# Fitting an antibody Fv to an anti-sigma factor antagonist

The surface covered in this study consists of neighbouring helices and an adjoining loop on an anti-sigma factor antagonist from Rhodospirillaceae. It mixes hydrophobic side chains with glutamates and exposed backbone groups.

The target sequence, possibly one domain of the protein, is: MNGRIDSSTAKTCEDYLLSHVADGRPALVLDLAKVDYVSSAGLRVLVMASQRAMGLGRGFAVCNLQEDVAEVMEISGLEEVLNVCEDLGAAISVVKA

The starting antibody Fv is: VH: QVQLVQSGAEVKKPGSSVKVSCKASGYTLSDNVTHWVRQAPGQGLEWIGYIIAFAGVTEYNQKFKDKATITADESTNTAYMELSSLRSEDTAVYYCARLGSRRDYWGQGTLVTVSS VL: DIQMTQSPSTLSASVGDRVTITCSASSSVYYLHWYQQKPGKAPKLLIYTASKLQSGVPARFSGSGSGTEFTLTISSLQPDDFATYYCHQASGRSQTFGQGTKVEVK

Here is the predicted structure of the unmutated complex.
């Protein structure tokens, strides 16, 4: 996903993420390098996807956050909930543990 | 000025329940993750779980999933934790906290004593 | 669940000593935090994400390590540093504290 995750795109993003969680893959790693904005609706979608993945016994992590998006997650206390990692390698390591 | 203020100490009998409150000021509780942690007398810290009210999500340590129920009331900016079927080993100080890399805030703790 | 083991459980030290506390995890941990707790008080965050110093924490505290082995170091122990220290793994759904290390006057 590129650009913004806000109230106008949240439903489309939610449907996409939840379909990938139900897919049966061992883990879900989201690379957000091209995402420059996440609204509270977008954060809710990420939390729901994380909860769904972990409820099915699968890992979940997020990586490559742009600075403003990373700050929003830190302020909300979501870094640890979403397994925010610096890069893809770290994210893969976290979901394998 | 961020504060988490918890309800007062409770003395309870085995088999009863207790509900501990945690009122936030200086920030909107429902926009943040609220954790609960306990500490039995002379013991270490145990993570109980958290609530993410804006997402409708709760997570529990497996040890506590049949013991604790975590809720929040957005209108009063307050989180709650209810403990059921209390036993003497549930005697502890219970903390609510907003944990985060740069924003670590704890309530003052609530002593729950379970004795006959 | 990831198990966290601290060593030592109790440490006797004098003002000016270099104090080292270790924390071992049963599997790899990314979010590892160190807390200080004094009697009757809530814990206070010292170090987050293994090595980052929390605002307002004196520079004599430092953290290091990655993967499964982590260290908290107090370079020159001060009277205010006699307390119990906990490591905390905070990755994902399962969060775990170490059993604690009490640093007491020798």
């Amino acid at each position: 996903m590129n650009g913004r995750i806000d109230s106008s795109t949240a439903k489309t993003c939610e449907d996409y993420l939840l379909s990938h969680v139900a897919d049966g893959r061992p883990a879900l790693v989201l690379d957000l390098a091209k995402v420059d904005y996440v609204s509270s609706a977008g954060l809710r979608v990420l939390v729901m996807a994380s909860q769904r993945a972990m409820g099915l016994g699968r890992g979940f992590a997020v990586c490559n956050l742009q600075e403003d998006v990373a700050e929003v997650m830190e302020i909300s206390g979501l870094e640890e909930v979403l397994n925010v990692c610096e890069d893809l390698g770290a994210a893969i390591s976290v979901v394998k543990a | 000025q961020v504060q988490l203020v918890q309800s007062g100490a409770e003395v309870k009998k085995p088999g009863s329940s207790v509900k501990v409150s945690c009122k936030a000021s200086g920030y909107t509780l429902s926009d943040n993750v609220t954790h609960w942690v306990r500490q039995a007398p002379g013991q270490g810290l145990e993570w109980i779980g958290y609530i993410i009210a804006f997402a409708g999500v709760t997570e529990y340590n497996q040890k506590f999933k049949d013991k604790a129920t975590i809720t929040a009331d957005e209108s009063t900016n307050t989180a709650y934790m209810e403990l059921s079927s209390l036993r003497s080993e549930d005697t502890a100080v219970y903390y609510c906290a907003r944990l985060g890399s740069r924003r670590d805030y704890w309530g003052q703790g609530t002593l729950v004593t379970v004795s006959s | 669940d990831i198990q966290m083991t601290q060593s030592p459980s109790t440490l006797s030290a004098s003002v000016g000593d270099r104090v080292t506390i270790t924390c071992s995890a049963s599997s790899s941990v990314y979010y590892l935090h160190w807390y200080q707790q004094k009697p009757g008080k809530a814990p206070k965050l010292l170090i987050y994400t293994a090595s980052k110093l929390q605002s307002g924490v004196p520079a004599r505290f430092s953290g290091s390590g990655s993967g499964t082995e982590f260290t908290l170091t107090i370079s020159s122990l001060q009277p205010d540093d006699f307390a119990t220290y906990y490591c905390h793994q905070a990755s994902g759904r399962s969060q775990t504290f170490g059993q604690g290390t009490k640093v007491e006057v020798k």

Antibody residues carry the prefix HC (heavy chain) or LC (light chain) and are numbered sequentially along each chain. Residues without a prefix belong to the target. Each variant is compared with the parent sequence, the best design up to that point. All structures and binding changes are computational predictions, unconfirmed by measurement.

## 1. HC Leu99, LC Tyr31 and LC His33

This variant has glutamate in place of HC Leu99, arginine in place of LC Tyr31 and leucine in place of LC His33. The original leucine grazes Gly77, the tyrosine hydrogen-bonds to the backbone of Glu79 and Val84, and the histidine hydrogen-bonds to Glu80.

In the prediction, it looks like a worse binder than the parent. No reliable pose emerges, so explanations are tentative, but leucine cannot supply histidine's hydrogen bond.

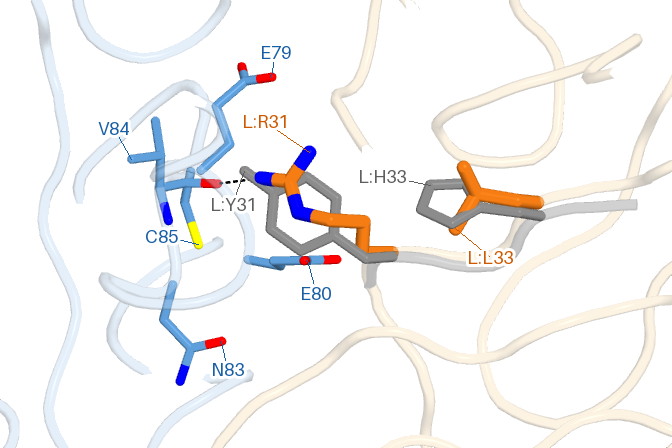
Arginine in place of LC Tyr31 and leucine in place of LC His33 near Glu79, Glu80 and Val84, with old side chains gray, new ones orange and target residues blue. In every panel, a dashed line is a polar contact in that particular model; the description keeps to bonds found in a majority of the models.

## 2. HC Ala55 and HC Glu59

Phenylalanine goes in place of HC Ala55, which rests against Arg44 and Val47, and serine in place of HC Glu59, which brushes Gln51.

When it comes to this pair, predicted binding gets worse. The new ring reaches Leu43, but HC Phe54 loses that contact, suggesting competition for one surface.

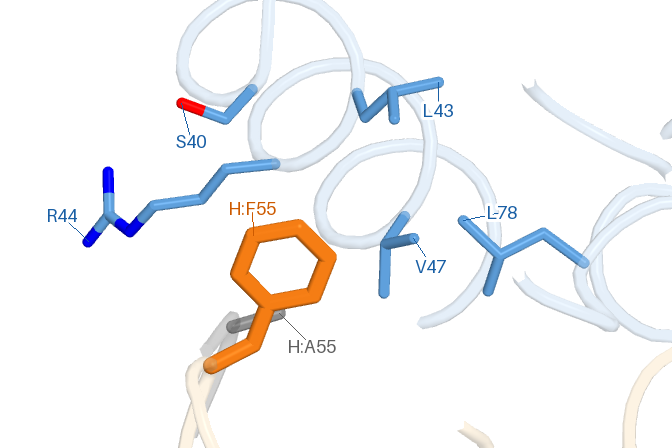
Phenylalanine in place of HC Ala55, beside Leu43, Arg44 and Val47.

## 3. HC Ile52, HC Arg103 and LC Tyr31

Valine stands in place of both HC Ile52 and HC Arg103, and isoleucine in place of LC Tyr31. The outgoing isoleucine contacts Val47, Leu78 and Val81, the arginine contacts Ile75, and the tyrosine lies along Glu79, Glu80, Asn83 and Val84.

These replacements may leave the binder about as potent as the parent, according to the model. HC Val103 keeps Ile75, HC Val52 loses Leu78, and LC Ile31 touches only Glu80. The contacts do not explain why these losses cost so little.

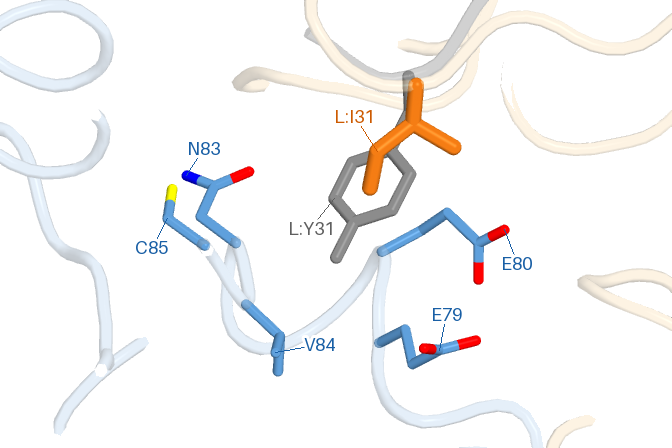
Isoleucine in place of LC Tyr31, near Glu79, Glu80, Asn83 and Val84.

## 4. HC Phe54 and HC Arg103

Here glutamate is in place of HC Phe54, which lies against Leu43 and Arg44, and phenylalanine in place of HC Arg103, the neighbour of Ile75.

The combination appears to impair predicted binding severely, and the pose is uncertain. A carboxylate is plausibly a poor partner for Leu43, though either replacement could be responsible.

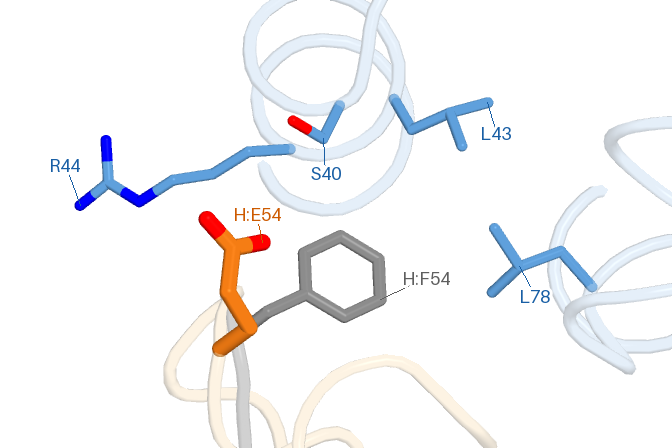
Glutamate in place of HC Phe54, laid onto the parent's pose near Leu43 and Arg44.

## 5. LC Tyr31 and LC His33

This variant puts valine in place of LC Tyr31 and glutamine in place of LC His33, removing the side chains that bond to the target's backbone and to Glu80, respectively.

Following these replacements, the binder is expected to bind less tightly, and no dependable pose is found. Since isoleucine is tolerated at LC position 31 in variant 3, suspicion falls on the loss of histidine, shared with variant 1.

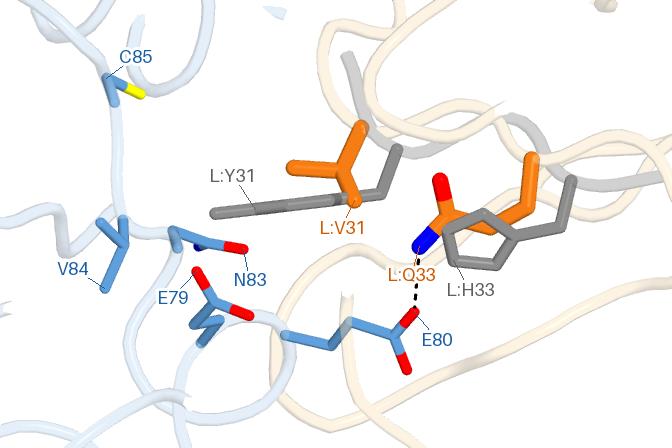
Valine in place of LC Tyr31 and glutamine in place of LC His33, near Glu79, Glu80 and Val84.

## 6. HC Asn32 and HC Asp104

Isoleucine goes in place of HC Asn32, which only skims Ile75 and Ser76, and arginine in place of HC Asp104, which has no lasting target contact.

Applied together, the replacements are predicted to be beneficial, and this variant becomes the parent. HC Ile32 settles against Ile75 and Ser76, while HC Arg104 forms a salt bridge with Glu80. Nearby, HC Arg103 gains a bridge to Glu71 and HC Arg102 loses one to Glu74. Both added packing and charge reversal beside an acidic surface may contribute.

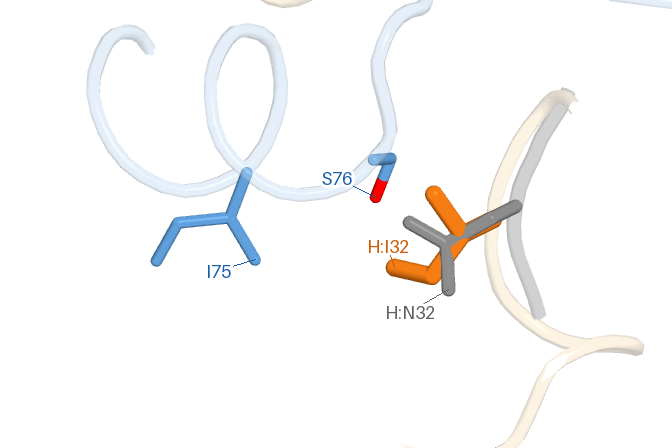
Isoleucine in place of HC Asn32, beside Ile75 and Ser76.

## 7. HC Arg98 and HC Arg102

Valine is in place of HC Arg98, a hydrogen-bond donor to the Ile75 backbone, and histidine in place of HC Arg102, which now engages Glu71 and Glu74.

The modelled variant looks like a worse binder than the parent. The valine makes no consistent contact, and the histidine bonds to Glu74 without bridging to Glu71. Removing positive charge from this acidic region is a likely cost.

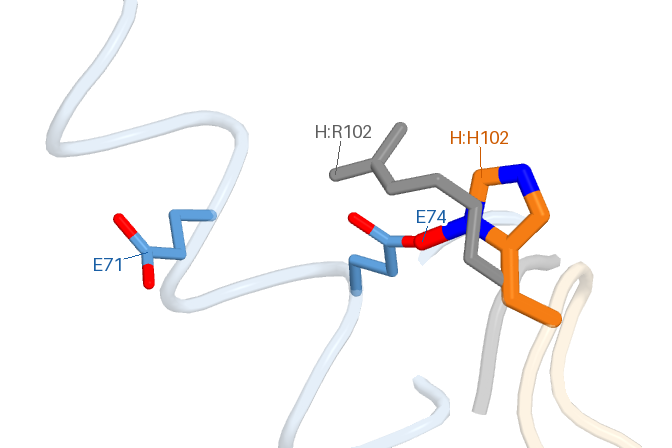
Histidine in place of HC Arg102, near Glu71 and Glu74.

## 8. HC Tyr50, HC Val57 and HC Arg98

This variant carries glycine in place of HC Tyr50, isoleucine in place of HC Val57 and serine in place of HC Arg98. The old residues meet, respectively, Val81, the Val47 and Gln51 pair, and the Ile75 backbone.

With these replacements, computed binding gets much worse. Glycine and serine lose touch with the target, and isoleucine retains only Gln51. The missing bond to Ile75 may matter, as in variant 7, but is not tested alone.

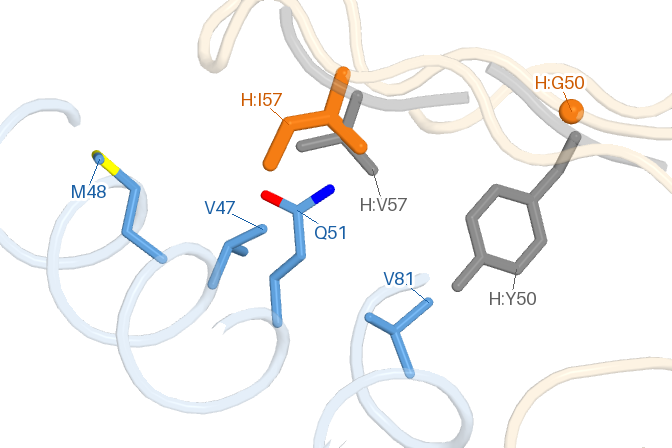
Isoleucine in place of HC Val57 and glycine in place of HC Tyr50, near Val47, Gln51 and Val81.

## 9. LC Tyr31, LC Arg93 and LC Gln95

Histidine goes in place of LC Tyr31, phenylalanine in place of LC Arg93 and asparagine in place of LC Gln95. The tyrosine bonds to the backbone of Glu79 and Val84, the arginine contacts Met54 and bonds to its backbone, and the glutamine grazes Glu80.

The model suggests that these replacements may render the binder more potent, and all are carried forward. Histidine preserves tyrosine's bonds with a smaller ring, phenylalanine offers Met54 a hydrophobic partner, and asparagine stays clear of the target. LC Gly92 also gains a backbone-to-backbone bond with Glu80. A closer light-chain fit may explain the gain.

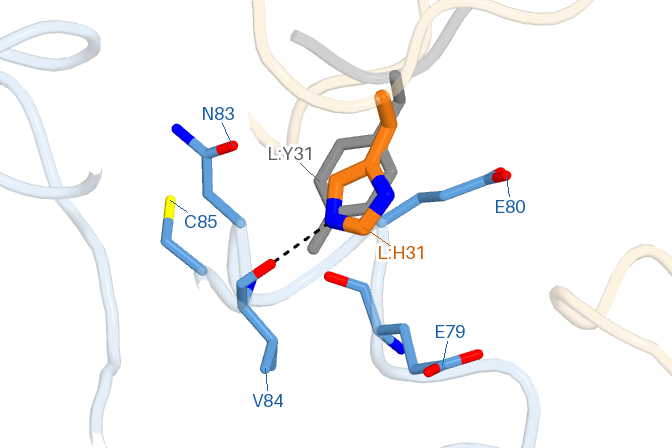
Histidine in place of LC Tyr31, beside Glu79, Glu80 and Val84.

## 10. HC Phe54, HC Arg102 and HC Arg104

Aspartate stands in place of HC Phe54, asparagine in place of HC Arg102 and lysine in place of HC Arg104. In the parent, these positions contact Leu43, bridge to Glu74 and bridge to Glu80, respectively.

The set appears to impair modelled binding. Aspartate pairs with Arg44 and lysine keeps the Glu80 bridge, but the Leu43 contact and HC Arg102's bridge disappear. The new ion pair seemingly cannot repay those losses.

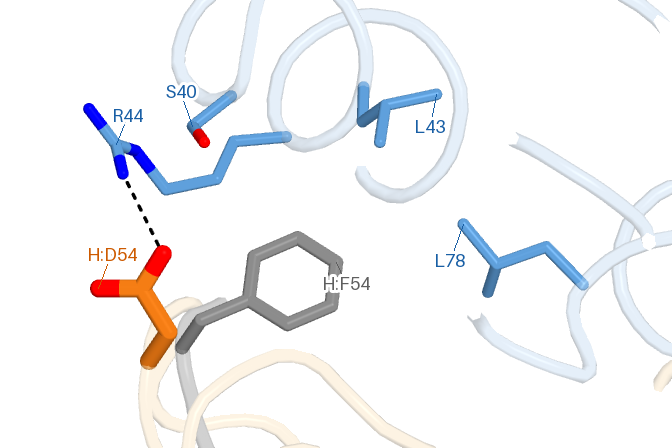
Aspartate in place of HC Phe54, near Leu43 and Arg44.

## 11. HC Val57, HC Arg102 and LC Phe93

Here isoleucine is in place of HC Val57, glycine in place of HC Arg102 and tryptophan in place of LC Phe93. The old side chains meet Gln51, Glu74 and Met54, respectively.

Following these replacements, the binder is predicted to bind less tightly. Isoleucine adds Val47 and tryptophan adds Ser50 and Gln51, but glycine scarcely reaches Glu74. Losing the arginine may outweigh the extra packing.

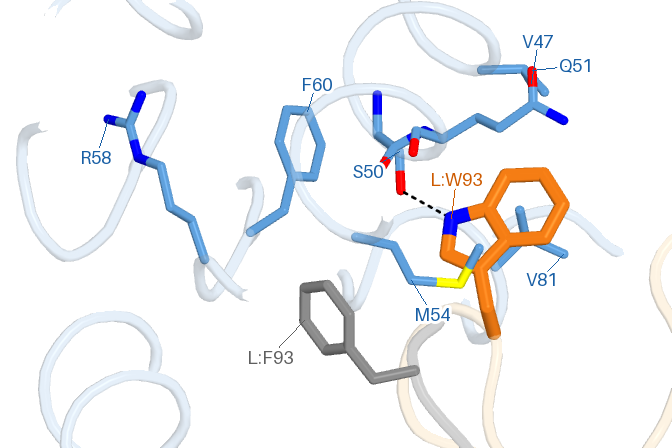
Tryptophan in place of LC Phe93, beside Ser50, Gln51 and Met54.

## 12. HC Ile32 and LC Ala90

Threonine goes in place of HC Ile32, which contacts Ile75 and Ser76, and serine in place of LC Ala90, which sits against Glu80.

Applied to this binder, the pair is predicted to be roughly neutral, and the parent is retained. Threonine gives up Ile75 while serine gains a hydrogen bond to Glu80. The effects may cancel, or both may be small.

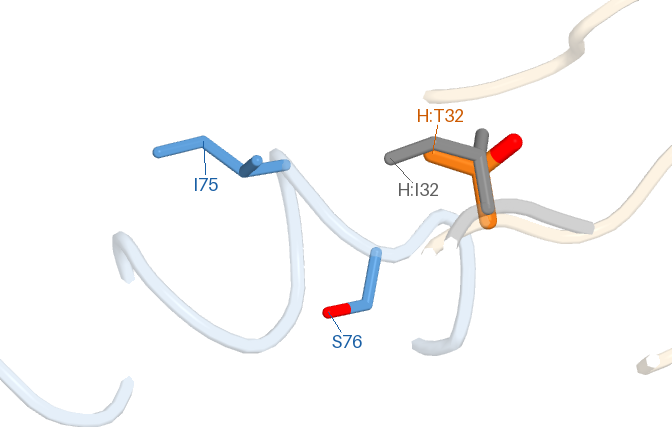
Threonine in place of HC Ile32, near Ile75 and Ser76.

## 13. HC Ala55 and HC Gly100

This variant has phenylalanine in place of HC Ala55, now touching Val47, and histidine in place of HC Gly100, which lightly contacts Glu74 and Glu79.

By computation, it looks like a worse binder than the parent. Histidine bonds to the Glu74 backbone, but HC Ser101 loses its backbone bond to Glu79. Phenylalanine again takes Leu43 from HC Phe54, so added bulk seems to displace existing interactions.

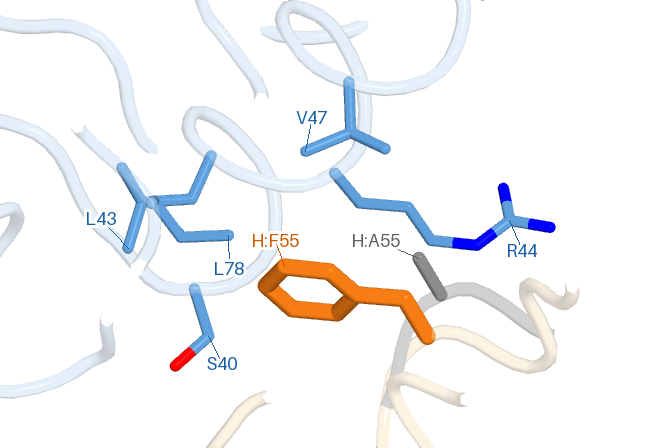
Phenylalanine in place of HC Ala55, among Leu43, Arg44 and Val47.

## 14. HC Tyr50 and HC Leu99

Asparagine is in place of HC Tyr50, which lies against Val81, and glycine in place of HC Leu99, which skims Gly77 and Glu80.

When it comes to this pair, predicted binding gets better, giving a new parent. Neither new residue does more than graze the target. Elsewhere, HC Ala55 gains Arg44, HC Glu59 bonds to Gln51 and LC His31 reaches Asn83, although some heavy-chain contacts lapse. Reduced bulk may let the loops reseat, but variant 8 shows that shrinking HC position 50 is no guarantee.

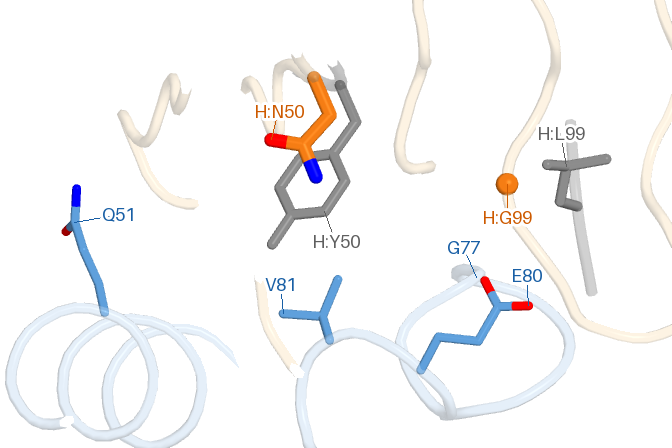
Asparagine in place of HC Tyr50 and glycine in place of HC Leu99, near Gly77, Glu80 and Val81.

## 15. HC Ala55 and HC Gly100

Serine goes in place of HC Ala55, which contacts Arg44 and Val47, and tyrosine in place of HC Gly100, which brushes Glu74, Gly77 and Glu80.

The prediction is that these replacements may render the binder far less potent. Serine keeps alanine's contacts. Tyrosine bonds to Glu79, but HC Ser101 loses its bond to that residue and HC Arg98 its bond to Ile75. The ring probably crowds the loop.

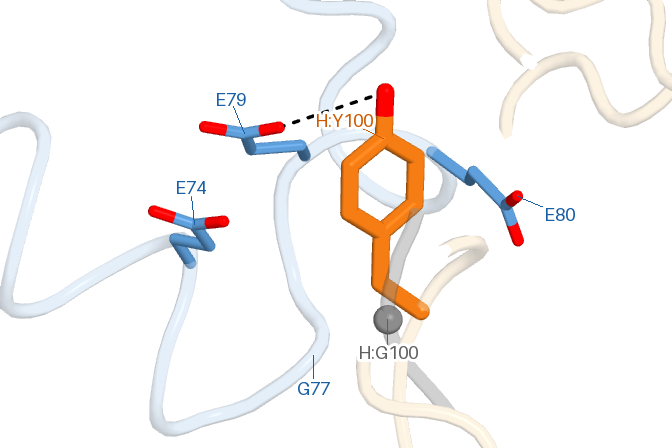
Tyrosine in place of HC Gly100, beside Gly77, Glu79 and Glu80.

## 16. LC His31 and LC Gly92

Arginine stands in place of LC His31, which bonds to the backbone of Glu79 and Val84, and serine in place of LC Gly92, whose backbone bonds to that of Glu80.

The pair appears to impair computed binding greatly. Arginine keeps histidine's bonds and adds a salt bridge with Glu79. Serine bonds to Ser50 and Asn83 instead of Glu80, while the heavy chain loses contacts with Leu78 and Gln51. These local gains may come with a less favorable seating of the Fv.

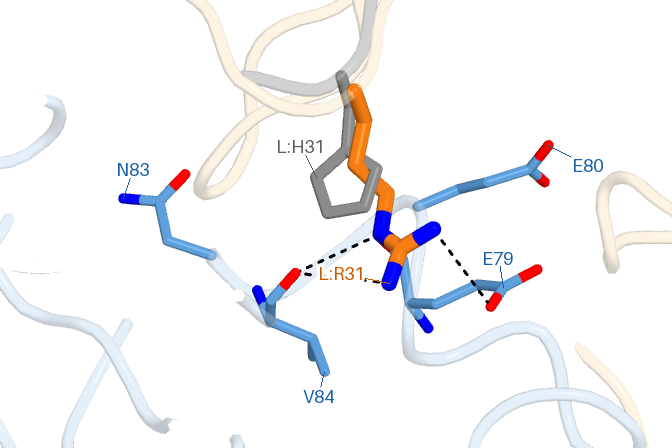
Arginine in place of LC His31, beside Glu79, Glu80 and Val84.

## 17. HC Ile32 and LC Phe93

Histidine is in place of both HC Ile32, which touches Ser76, and LC Phe93, which now spans Ser50, Gln51, Met54 and Val81.

Following these replacements, the binder is expected to bind less tightly. HC His32 bonds to the Ile75 backbone, and LC His93 bonds to Ser50 and the Gln51 backbone but loses Val81. Burying polar rings costs hydration that the new bonds may not repay.

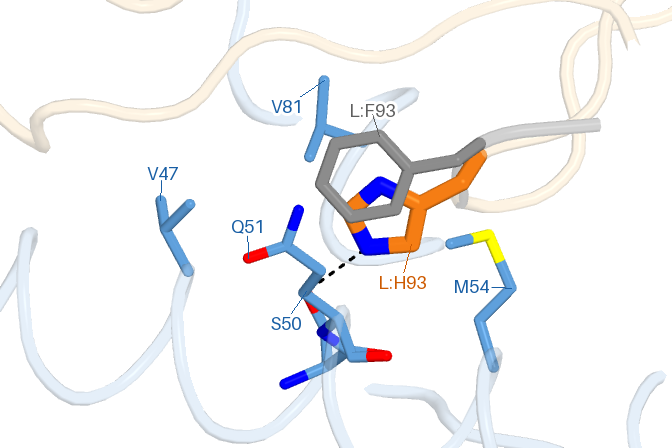
Histidine in place of LC Phe93, near Ser50, Gln51, Met54 and Val81.

## 18. HC Ala55, HC Arg104 and LC Ser27

This variant has aspartate in place of HC Ala55, lysine in place of HC Arg104 and tyrosine in place of LC Ser27. The old residues contact, respectively, the Arg44 and Val47 pair, Glu80, and Ala97.

Applied together, the replacements are predicted to be detrimental. Lysine and tyrosine keep their predecessors' partners, but aspartate holds no contact, even with Arg44. Its charge may be ill suited to the neighbourhood of Val47.

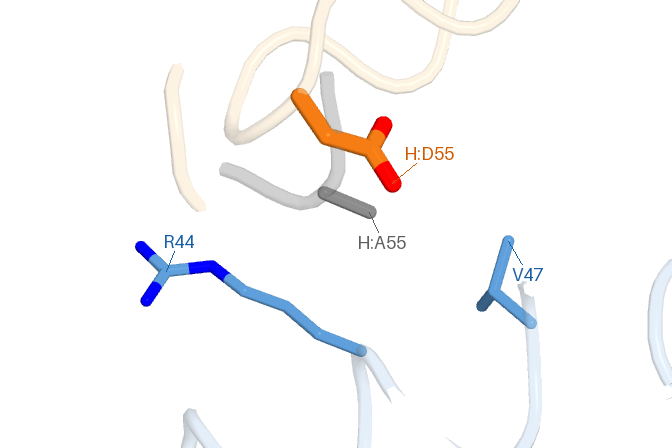
Aspartate in place of HC Ala55, near Arg44 and Val47.

## The resulting design

The best design is variant 14, which also inherits the replacements of variants 6 and 9. It has a confidently modelled interface and is predicted to bind far better than the starting Fv.

Its sequence is: VH: QVQLVQSGAEVKKPGSSVKVSCKASGYTLSDIVTHWVRQAPGQGLEWIGNIIAFAGVTEYNQKFKDKATITADESTNTAYMELSSLRSEDTAVYYCARGGSRRRYWGQGTLVTVSS VL: DIQMTQSPSTLSASVGDRVTITCSASSSVYHLHWYQQKPGKAPKLLIYTASKLQSGVPARFSGSGSGTEFTLTISSLQPDDFATYYCHQASGFSNTFGQGTKVEVK

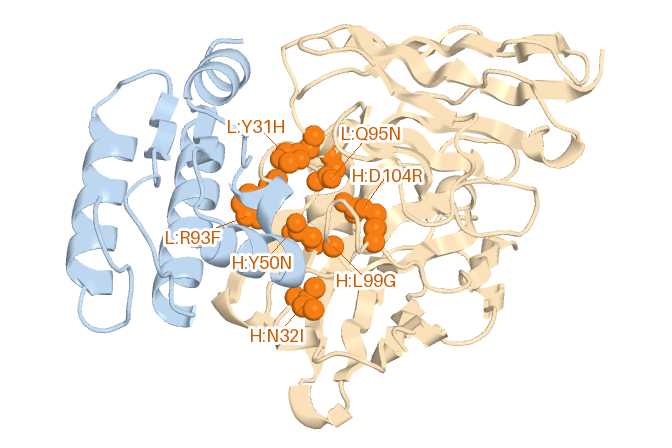
The final complex, with the target pale blue, the binder pale orange and side chains that differ from the start as orange spheres.

## What the target asks of a binder

Because replacements come in groups, individual preferences remain inferences. Along the acidic stretch, the predictions favor arginines: HC Arg102 facing Glu74, HC Arg104 facing Glu80 and HC Arg98 bonding to the Ile75 backbone. They also favor hydrogen-bonding rings at LC His31, for the backbone of Glu79 and Val84, and LC His33, for Glu80.

The hydrophobic surface is best served in these models by HC Phe54 on Leu43, a small HC Ala55 on Val47, HC Ile52 on Leu78 and Val81, and LC Phe93 across Met54 and Val81. HC position 32 accepts isoleucine or threonine beside Ser76, and HC Asn50 with HC Gly99 is favored over the bulkier original pair.

The predictions disfavor acidic residues at HC positions 54 and 55, rings at HC positions 55 and 100, and the loss of LC Gly92. Above all, they discourage adding a contact at the expense of those the neighbouring residues already make.